User: A phenylalanine on a strand of the target, an IrrE N-terminal-like domain-containing protein, lies against two helices of a 94-residue minibinder.

The target is: MDIISSEVLTKLSIIATENNIIIRDNLNLMTNTPDVCFTYDKGIVMNPNFETRVAYNYRFAHEISHILYGDHDAQAVYQFSEYGKRGEELLAHKNAIRMLMSIEMPTNVNGFMEYYHVPSWLEHYADESFKSLIVTE

The starting binder is: MSKKFKKKTKKTAKKVKKYPIFKGVPEDKLERIVAFFLRNFNVFAQQKEPEQVDDLLDFAAEVLAESLGDKEKIKKILEALYYLFIKYPEIFEN

How do they meet?

Advisor: That residue is target Phe38, and binder helices 2 and 3 gather around it, with target Asp41 and Arg24 offering charges nearby. Every structure here, and every call on whether a mutation strengthens, weakens or preserves binding, is computed rather than measured. I label target residues as such; all others are the binder's.

User: The starting design is the first running best. True or false: methionine in place of Arg39 changes binding very little.

Advisor: False; predicted binding deteriorates. Arg39, on helix 2, rests against target Tyr40 and Ala76 and forms a salt bridge with target Asp41. Methionine keeps the packing but has no charge for the bridge, which probably explains the loss. Arginine stays.

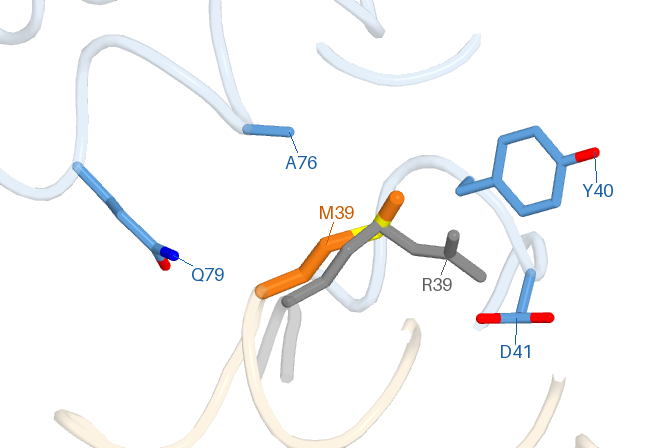
Methionine in place of Arg39 near target Tyr40, Asp41, Ala76 and Gln79, with the old side chain gray, the new one orange and target residues blue. These views use one predicted model apiece and draw its polar contacts as dashes; some don't hold up in repeat predictions, and the text doesn't count them.

User: Does lysine in place of Asn42 reduce the binder's hold?

Advisor: No, the predicted hold becomes firmer. Asn42 on helix 2 only grazes target Gln79, whereas lysine lies along it and hydrogen-bonds to its backbone, plausibly thanks to its longer reach. Neighboring Phe41 also gains contact with target Phe80. Lys42 joins the running best.

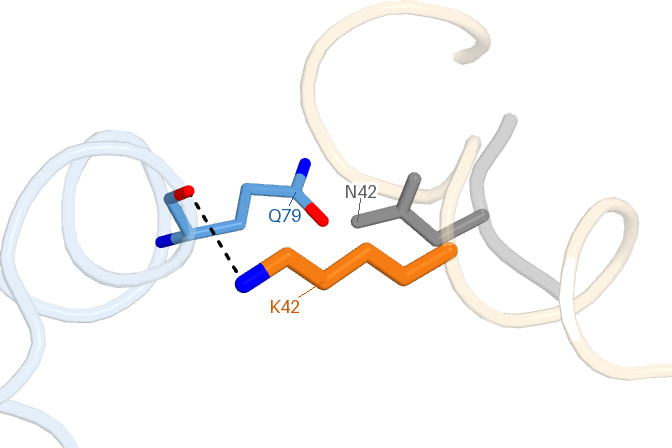
Lysine in place of Asn42, beside target Gln79.

User: Verdict on threonine in place of Val43?

Advisor: Beneficial, as modelled. This helix 2 valine touches target Val36 and Phe38; threonine keeps only the former, while Gln52 gains a hydrogen bond to target Thr33. A similarly sized but more polar side chain may suit this spot, though the contacts leave the reason unclear. Thr43 is carried forward.

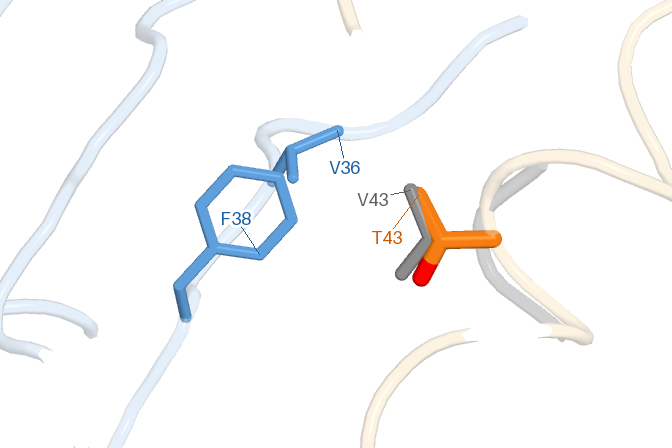
Threonine in place of Val43, with target Val36 and Phe38.

User: True or false: compared with the running best, aspartate in place of Gln52 makes little difference.

Advisor: False; computed binding worsens. On helix 3, aspartate keeps glutamine's contacts with target Leu29, Met30 and Thr33 and adds a hydrogen bond to the backbone of target Met30. Elsewhere, Asp58 loses a salt bridge to target Arg24, but other contacts form, so the decline has no clear explanation. Gln52 stays in the running best.

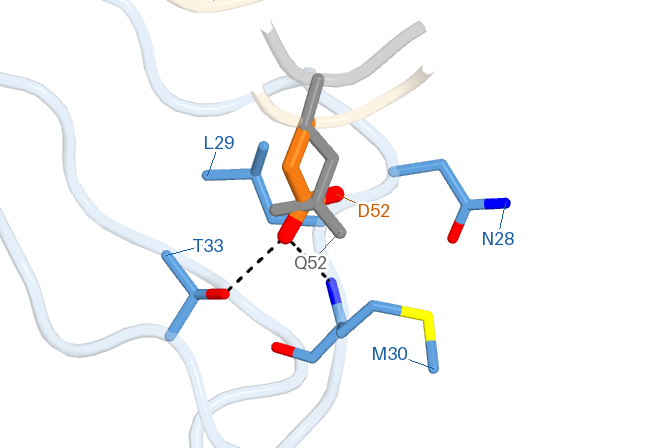
Aspartate in place of Gln52, with target Asn28, Leu29, Met30 and Thr33.

User: Does the hold weaken with leucine in place of Phe5, valine in place of Thr9 and lysine in place of Phe41?

Advisor: Yes, the expected hold is reduced. Phe41 lies against target Gln79 and Phe80, while lysine merely skims the latter. On helix 1, leucine loses Phe5's contact with target Val77, and position 9 has no lasting contact either way. Losing either ring could matter, but this step cannot separate them. None is kept.

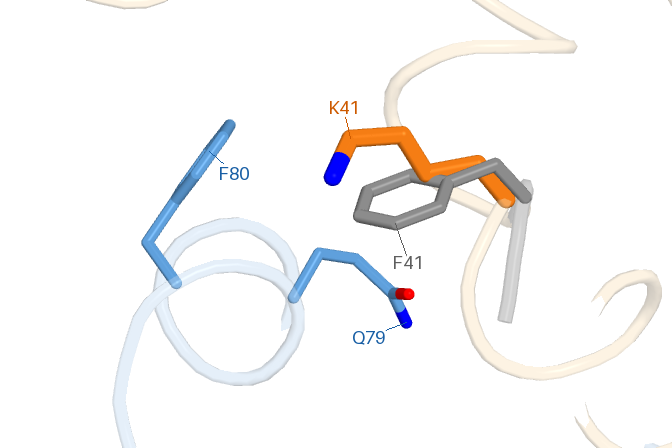
Lysine in place of Phe41, with target Gln79 and Phe80.

User: Verdict on serine in place of Lys48?

Advisor: Neutral, by prediction. This loop residue trades a glancing touch on target Asn32 for one on target Met30, suggesting that it contributes little. The running best keeps Lys48.

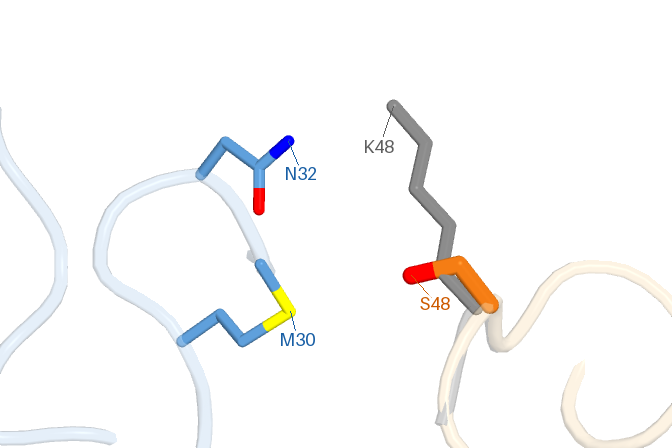
Serine in place of Lys48, near target Met30 and Asn32.

User: True or false: methionine in place of Val63 leaves binding much the same.

Advisor: False; predicted binding deteriorates sharply. Val63 on helix 3 sits against target Ile22 and Asp41. Methionine touches target Ile22 and Phe38, and contacts shift elsewhere, with Met1 losing its backbone hydrogen bond to target Asp73. The longer side chain may disturb how the binder seats itself. Valine stays.

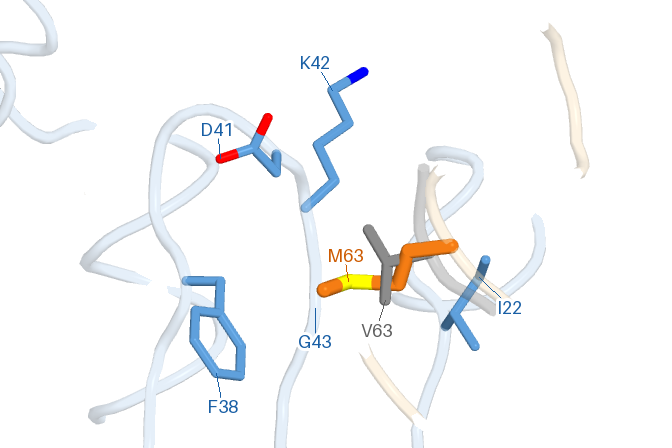
Methionine in place of Val63, with target Ile22, Phe38 and Asp41.

User: Does glycine in place of Arg39 loosen the hold?

Advisor: Yes, the modelled hold is greatly reduced. Glycine gives up the bridge to target Asp41 and the packing against target Tyr40 and Ala76. Phe41 also leaves target Phe80, and Lys42 leaves target Gln79. A new bridge from Arg32 to target Asp41 does not compensate. Methionine's milder loss suggests that arginine's long stem matters alongside its charge, though glycine may also destabilize the helix. Arg39 remains.

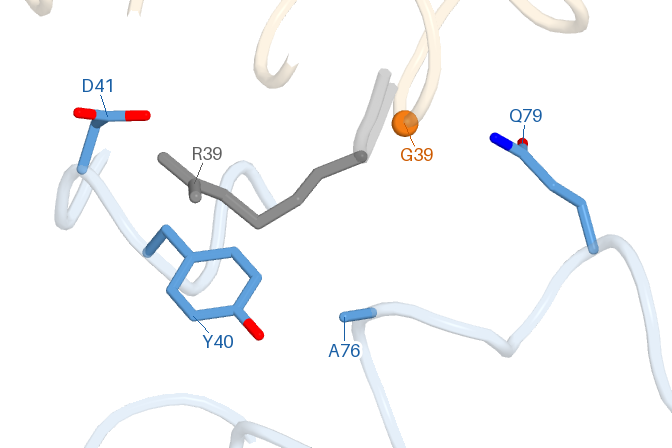
Glycine in place of Arg39, with target Tyr40, Asp41, Ala76 and Gln79.

User: Verdict on isoleucine in place of Phe41, isoleucine in place of Gln52 and tyrosine in place of Glu62?

Advisor: Strongly detrimental, as computed. Ile41 loses target Phe80 and hardly reaches target Gln79. Ile52 still meets target Leu29 and Met30, but its side chain cannot hydrogen-bond to target Thr33. On helix 3, Tyr62 exchanges a salt bridge with target Arg24 for contact with target Ile22. Any of these could contribute, and all are dropped.

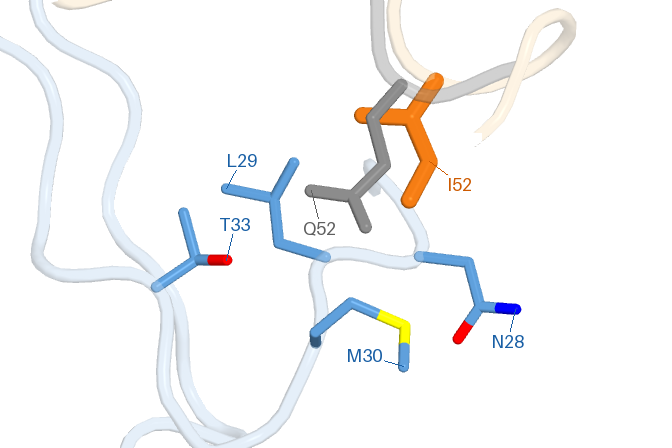
Isoleucine in place of Gln52, with target Asn28, Leu29, Met30 and Thr33.

User: True or false: little changes with lysine in place of Phe41, isoleucine in place of Val53 and glutamate in place of Asp58.

Advisor: False; expected binding falls steeply. Lys41 keeps contact with target Phe80 but not target Gln79. On helix 3, Glu58 lacks aspartate's bridge to target Arg24, and position 53 engages nothing consistently. That bridge also vanishes in the neutral step at position 48, so suspicion leans toward losing Phe41, although nothing isolates it. The running best stands.

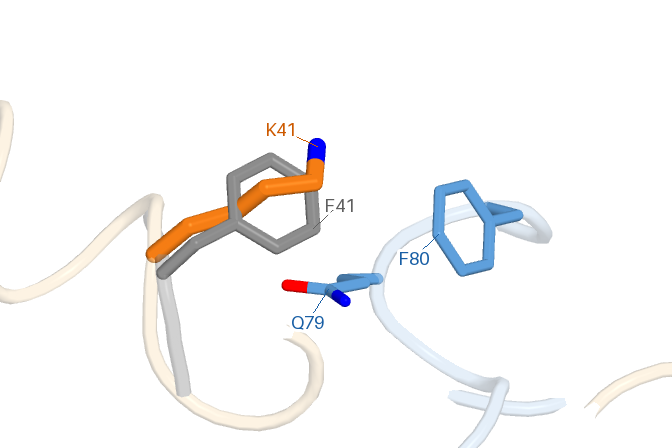
Lysine in place of Phe41, beside target Gln79 and Phe80.

User: Does phenylalanine in place of Val63 reduce the hold?

Advisor: Yes, the predicted hold is far weaker. The binder cannot be placed reliably, so there are no new contacts to read. Together with the methionine result, this suggests that the space by target Ile22 and Asp41 fits valine but not much more. The mutation is discarded.

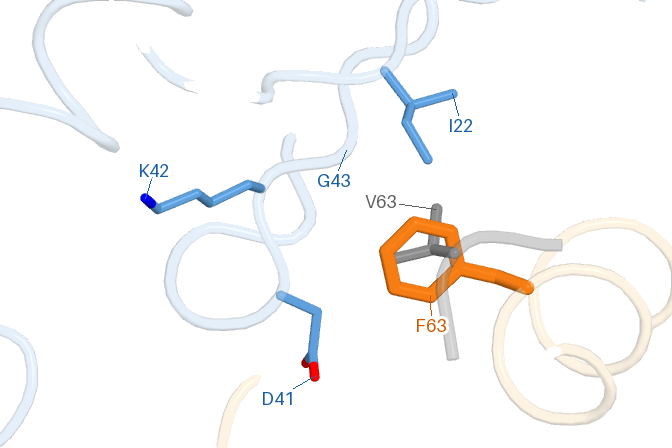
Phenylalanine in place of Val63, with target Ile22, Asp41, Lys42 and Gly43.

User: Verdict on isoleucine in place of Leu38, leucine in place of Phe41 and lysine in place of Ala60?

Advisor: Severely detrimental in the prediction, with no trustworthy bound arrangement. Beforehand, Leu38 on helix 2 brushes target Gln79, Phe41 meets target Gln79 and Phe80, and Ala60 on helix 3 sits against target Phe38. A long, charged lysine could crowd that ring, but the blame cannot be assigned to one mutation. None carries forward.

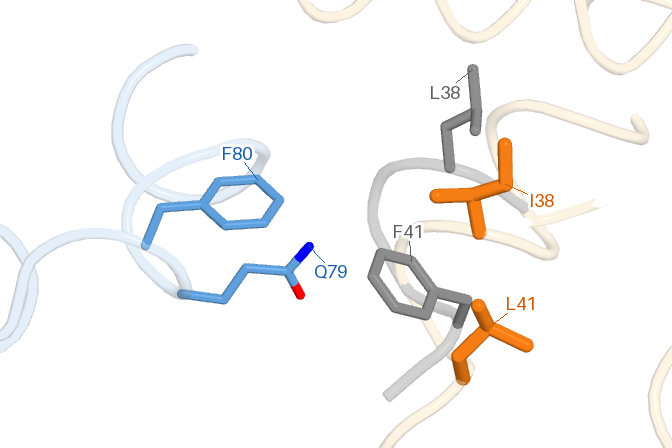
Leucine in place of Phe41 and isoleucine in place of Leu38, with target Gln79 and Phe80.

User: True or false: binding hardly moves with alanine in place of Gln46, aspartate in place of Gln52 and leucine in place of Asp55.

Advisor: False; predicted binding improves. On helix 3, Asp55 touches target Leu27, whereas Leu55 meets target Leu29, and neighboring Leu56 gains target Leu29 and Val36. Asp52 again adds a hydrogen bond to the backbone of target Met30. Position 46, on helix 2, has no stable contact before or after.

Since Asp52 alone is unfavorable, the gain seems to depend on one or both companions. Perhaps leucine suits this nonpolar patch and removes a negative charge one helical turn from Asp52. All three enter the running best.

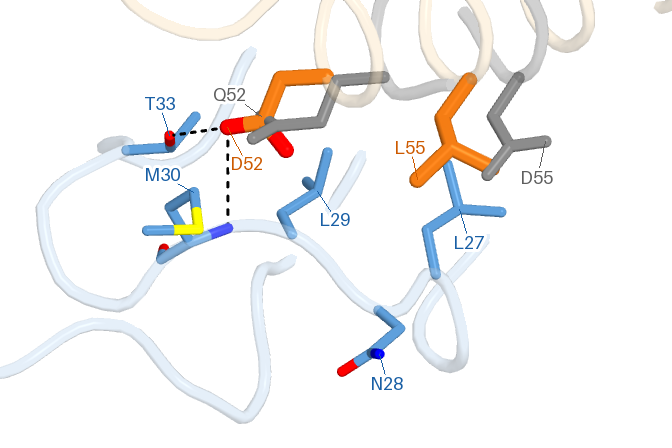
Aspartate in place of Gln52 and leucine in place of Asp55, with target Leu27, Leu29, Met30 and Thr33.

User: Is the hold reduced by valine in place of Ile33, glutamine in place of Asp52 and isoleucine in place of Phe59?

Advisor: Yes, the computed hold drops a long way. Phe59 on helix 3 spans target Ile22, Arg24, Phe38, Gly43, Ile44 and Val45, while isoleucine reaches only target Arg24, Leu27 and Val45. Gln52 loses the hydrogen bonds to target Met30 and Thr33, and position 33 on helix 2 makes no regular contact. Losing the broad ring across the target's strands is a likely cause, though untested alone. All three are rejected.

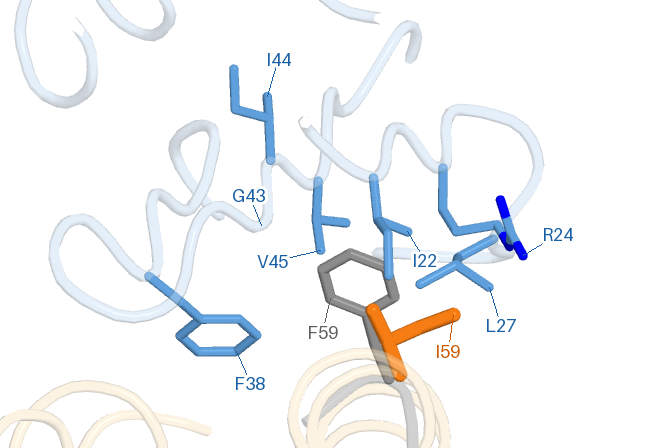
Isoleucine in place of Phe59, with target Ile22, Arg24, Leu27, Phe38 and Val45.

User: Verdict on glycine in place of Ala80?

Advisor: Neutral, as modelled. Neither residue engages the target steadily from this helix 4 position. Elsewhere, Lys42 gains a salt bridge to target Glu82 and Arg39 loses touch with target Ala76, with no evident net effect. Ala80 stays.

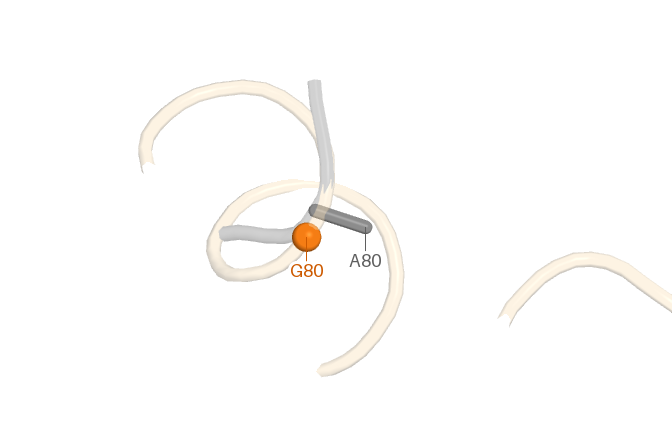
Glycine in place of Ala80, with no target residue near enough to draw.

User: True or false: serine in place of Glu49 changes binding very little.

Advisor: True, by prediction. Both side chains touch target Met30 from this loop position, so glutamate's charge and length appear dispensable. The running best retains Glu49.

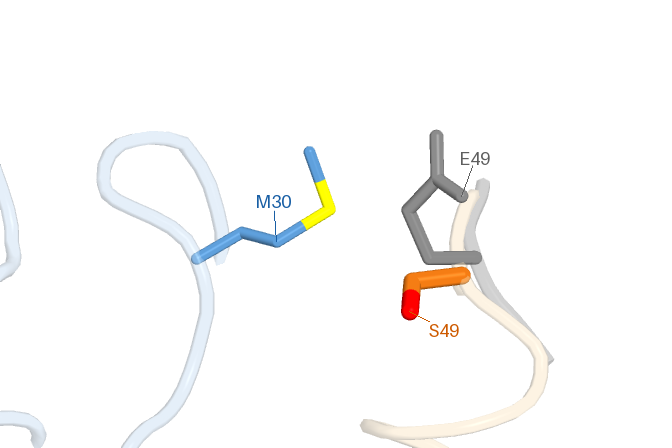
Serine in place of Glu49, beside target Met30.

User: Does lysine in place of Phe36 weaken the hold?

Advisor: Yes, the expected hold is much weaker. Phe36 on helix 2 nestles against target Phe38 and Asp41. Lysine gains a salt bridge to that aspartate but loses the aromatic contact, while Arg39 loses its own bridge and Val63 parts from target Ile22. The new charge pair seems to displace an existing one at the cost of nonpolar packing. Phe36 stays.

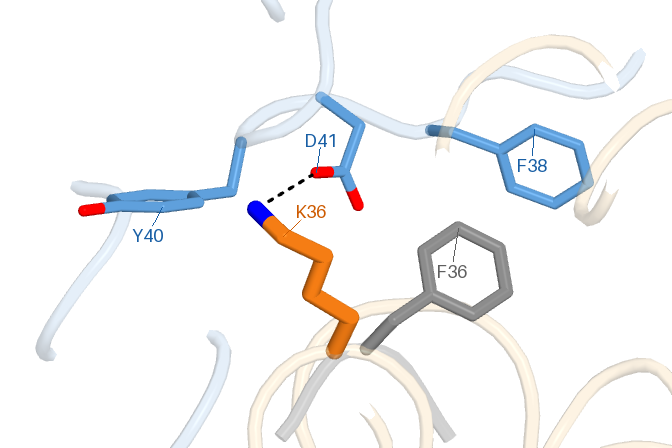
Lysine in place of Phe36, with target Phe38, Tyr40 and Asp41.

User: Which design is best overall?

Advisor: The one with lysine in place of Asn42, threonine in place of Val43, alanine in place of Gln46, aspartate in place of Gln52 and leucine in place of Asp55. It is predicted to bind far better than the start, and its interface is modelled with confidence.

Its sequence is: MSKKFKKKTKKTAKKVKKYPIFKGVPEDKLERIVAFFLRNFKTFAAQKEPEDVDLLLDFAAEVLAESLGDKEKIKKILEALYYLFIKYPEIFEN

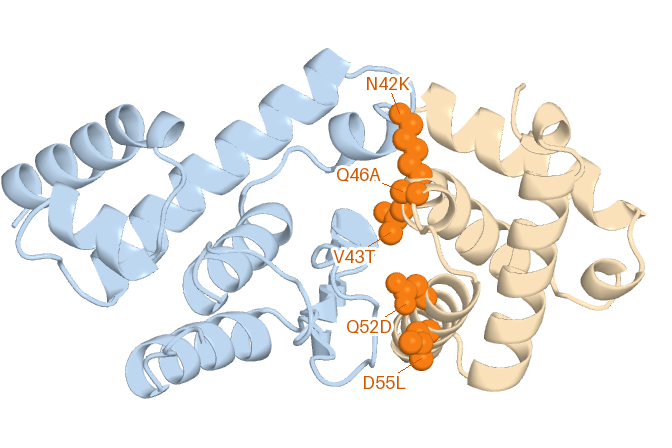
The whole final complex, with the target pale blue, the binder pale orange and side chains that differ from the start as orange spheres.

User: What does this target want from a binder?

Advisor: The predictions favor a nonpolar center around target Phe38, with aromatic rings at binder positions 36 and 59 and small side chains at 60 and 63. They also favor arginine at 39 for both packing and pairing with target Asp41, lysine at 42 to reach the backbone of target Gln79, phenylalanine at 41 beside target Phe80, and threonine at 43. Against the target loop bearing Leu29 and Met30, they favor Asp52 and Leu55, introduced together with Ala46. The evidence for positions 41, 46, 55, 59 and 60 comes only from combined mutations.

Positions 48, 49 and 80 tolerate the substitutions tried. The predictions argue against bulk at 63, stripping the charge or side chain from 39, introducing Asp52 alone, and trading the ring at 36 for lysine, even though that creates a salt bridge.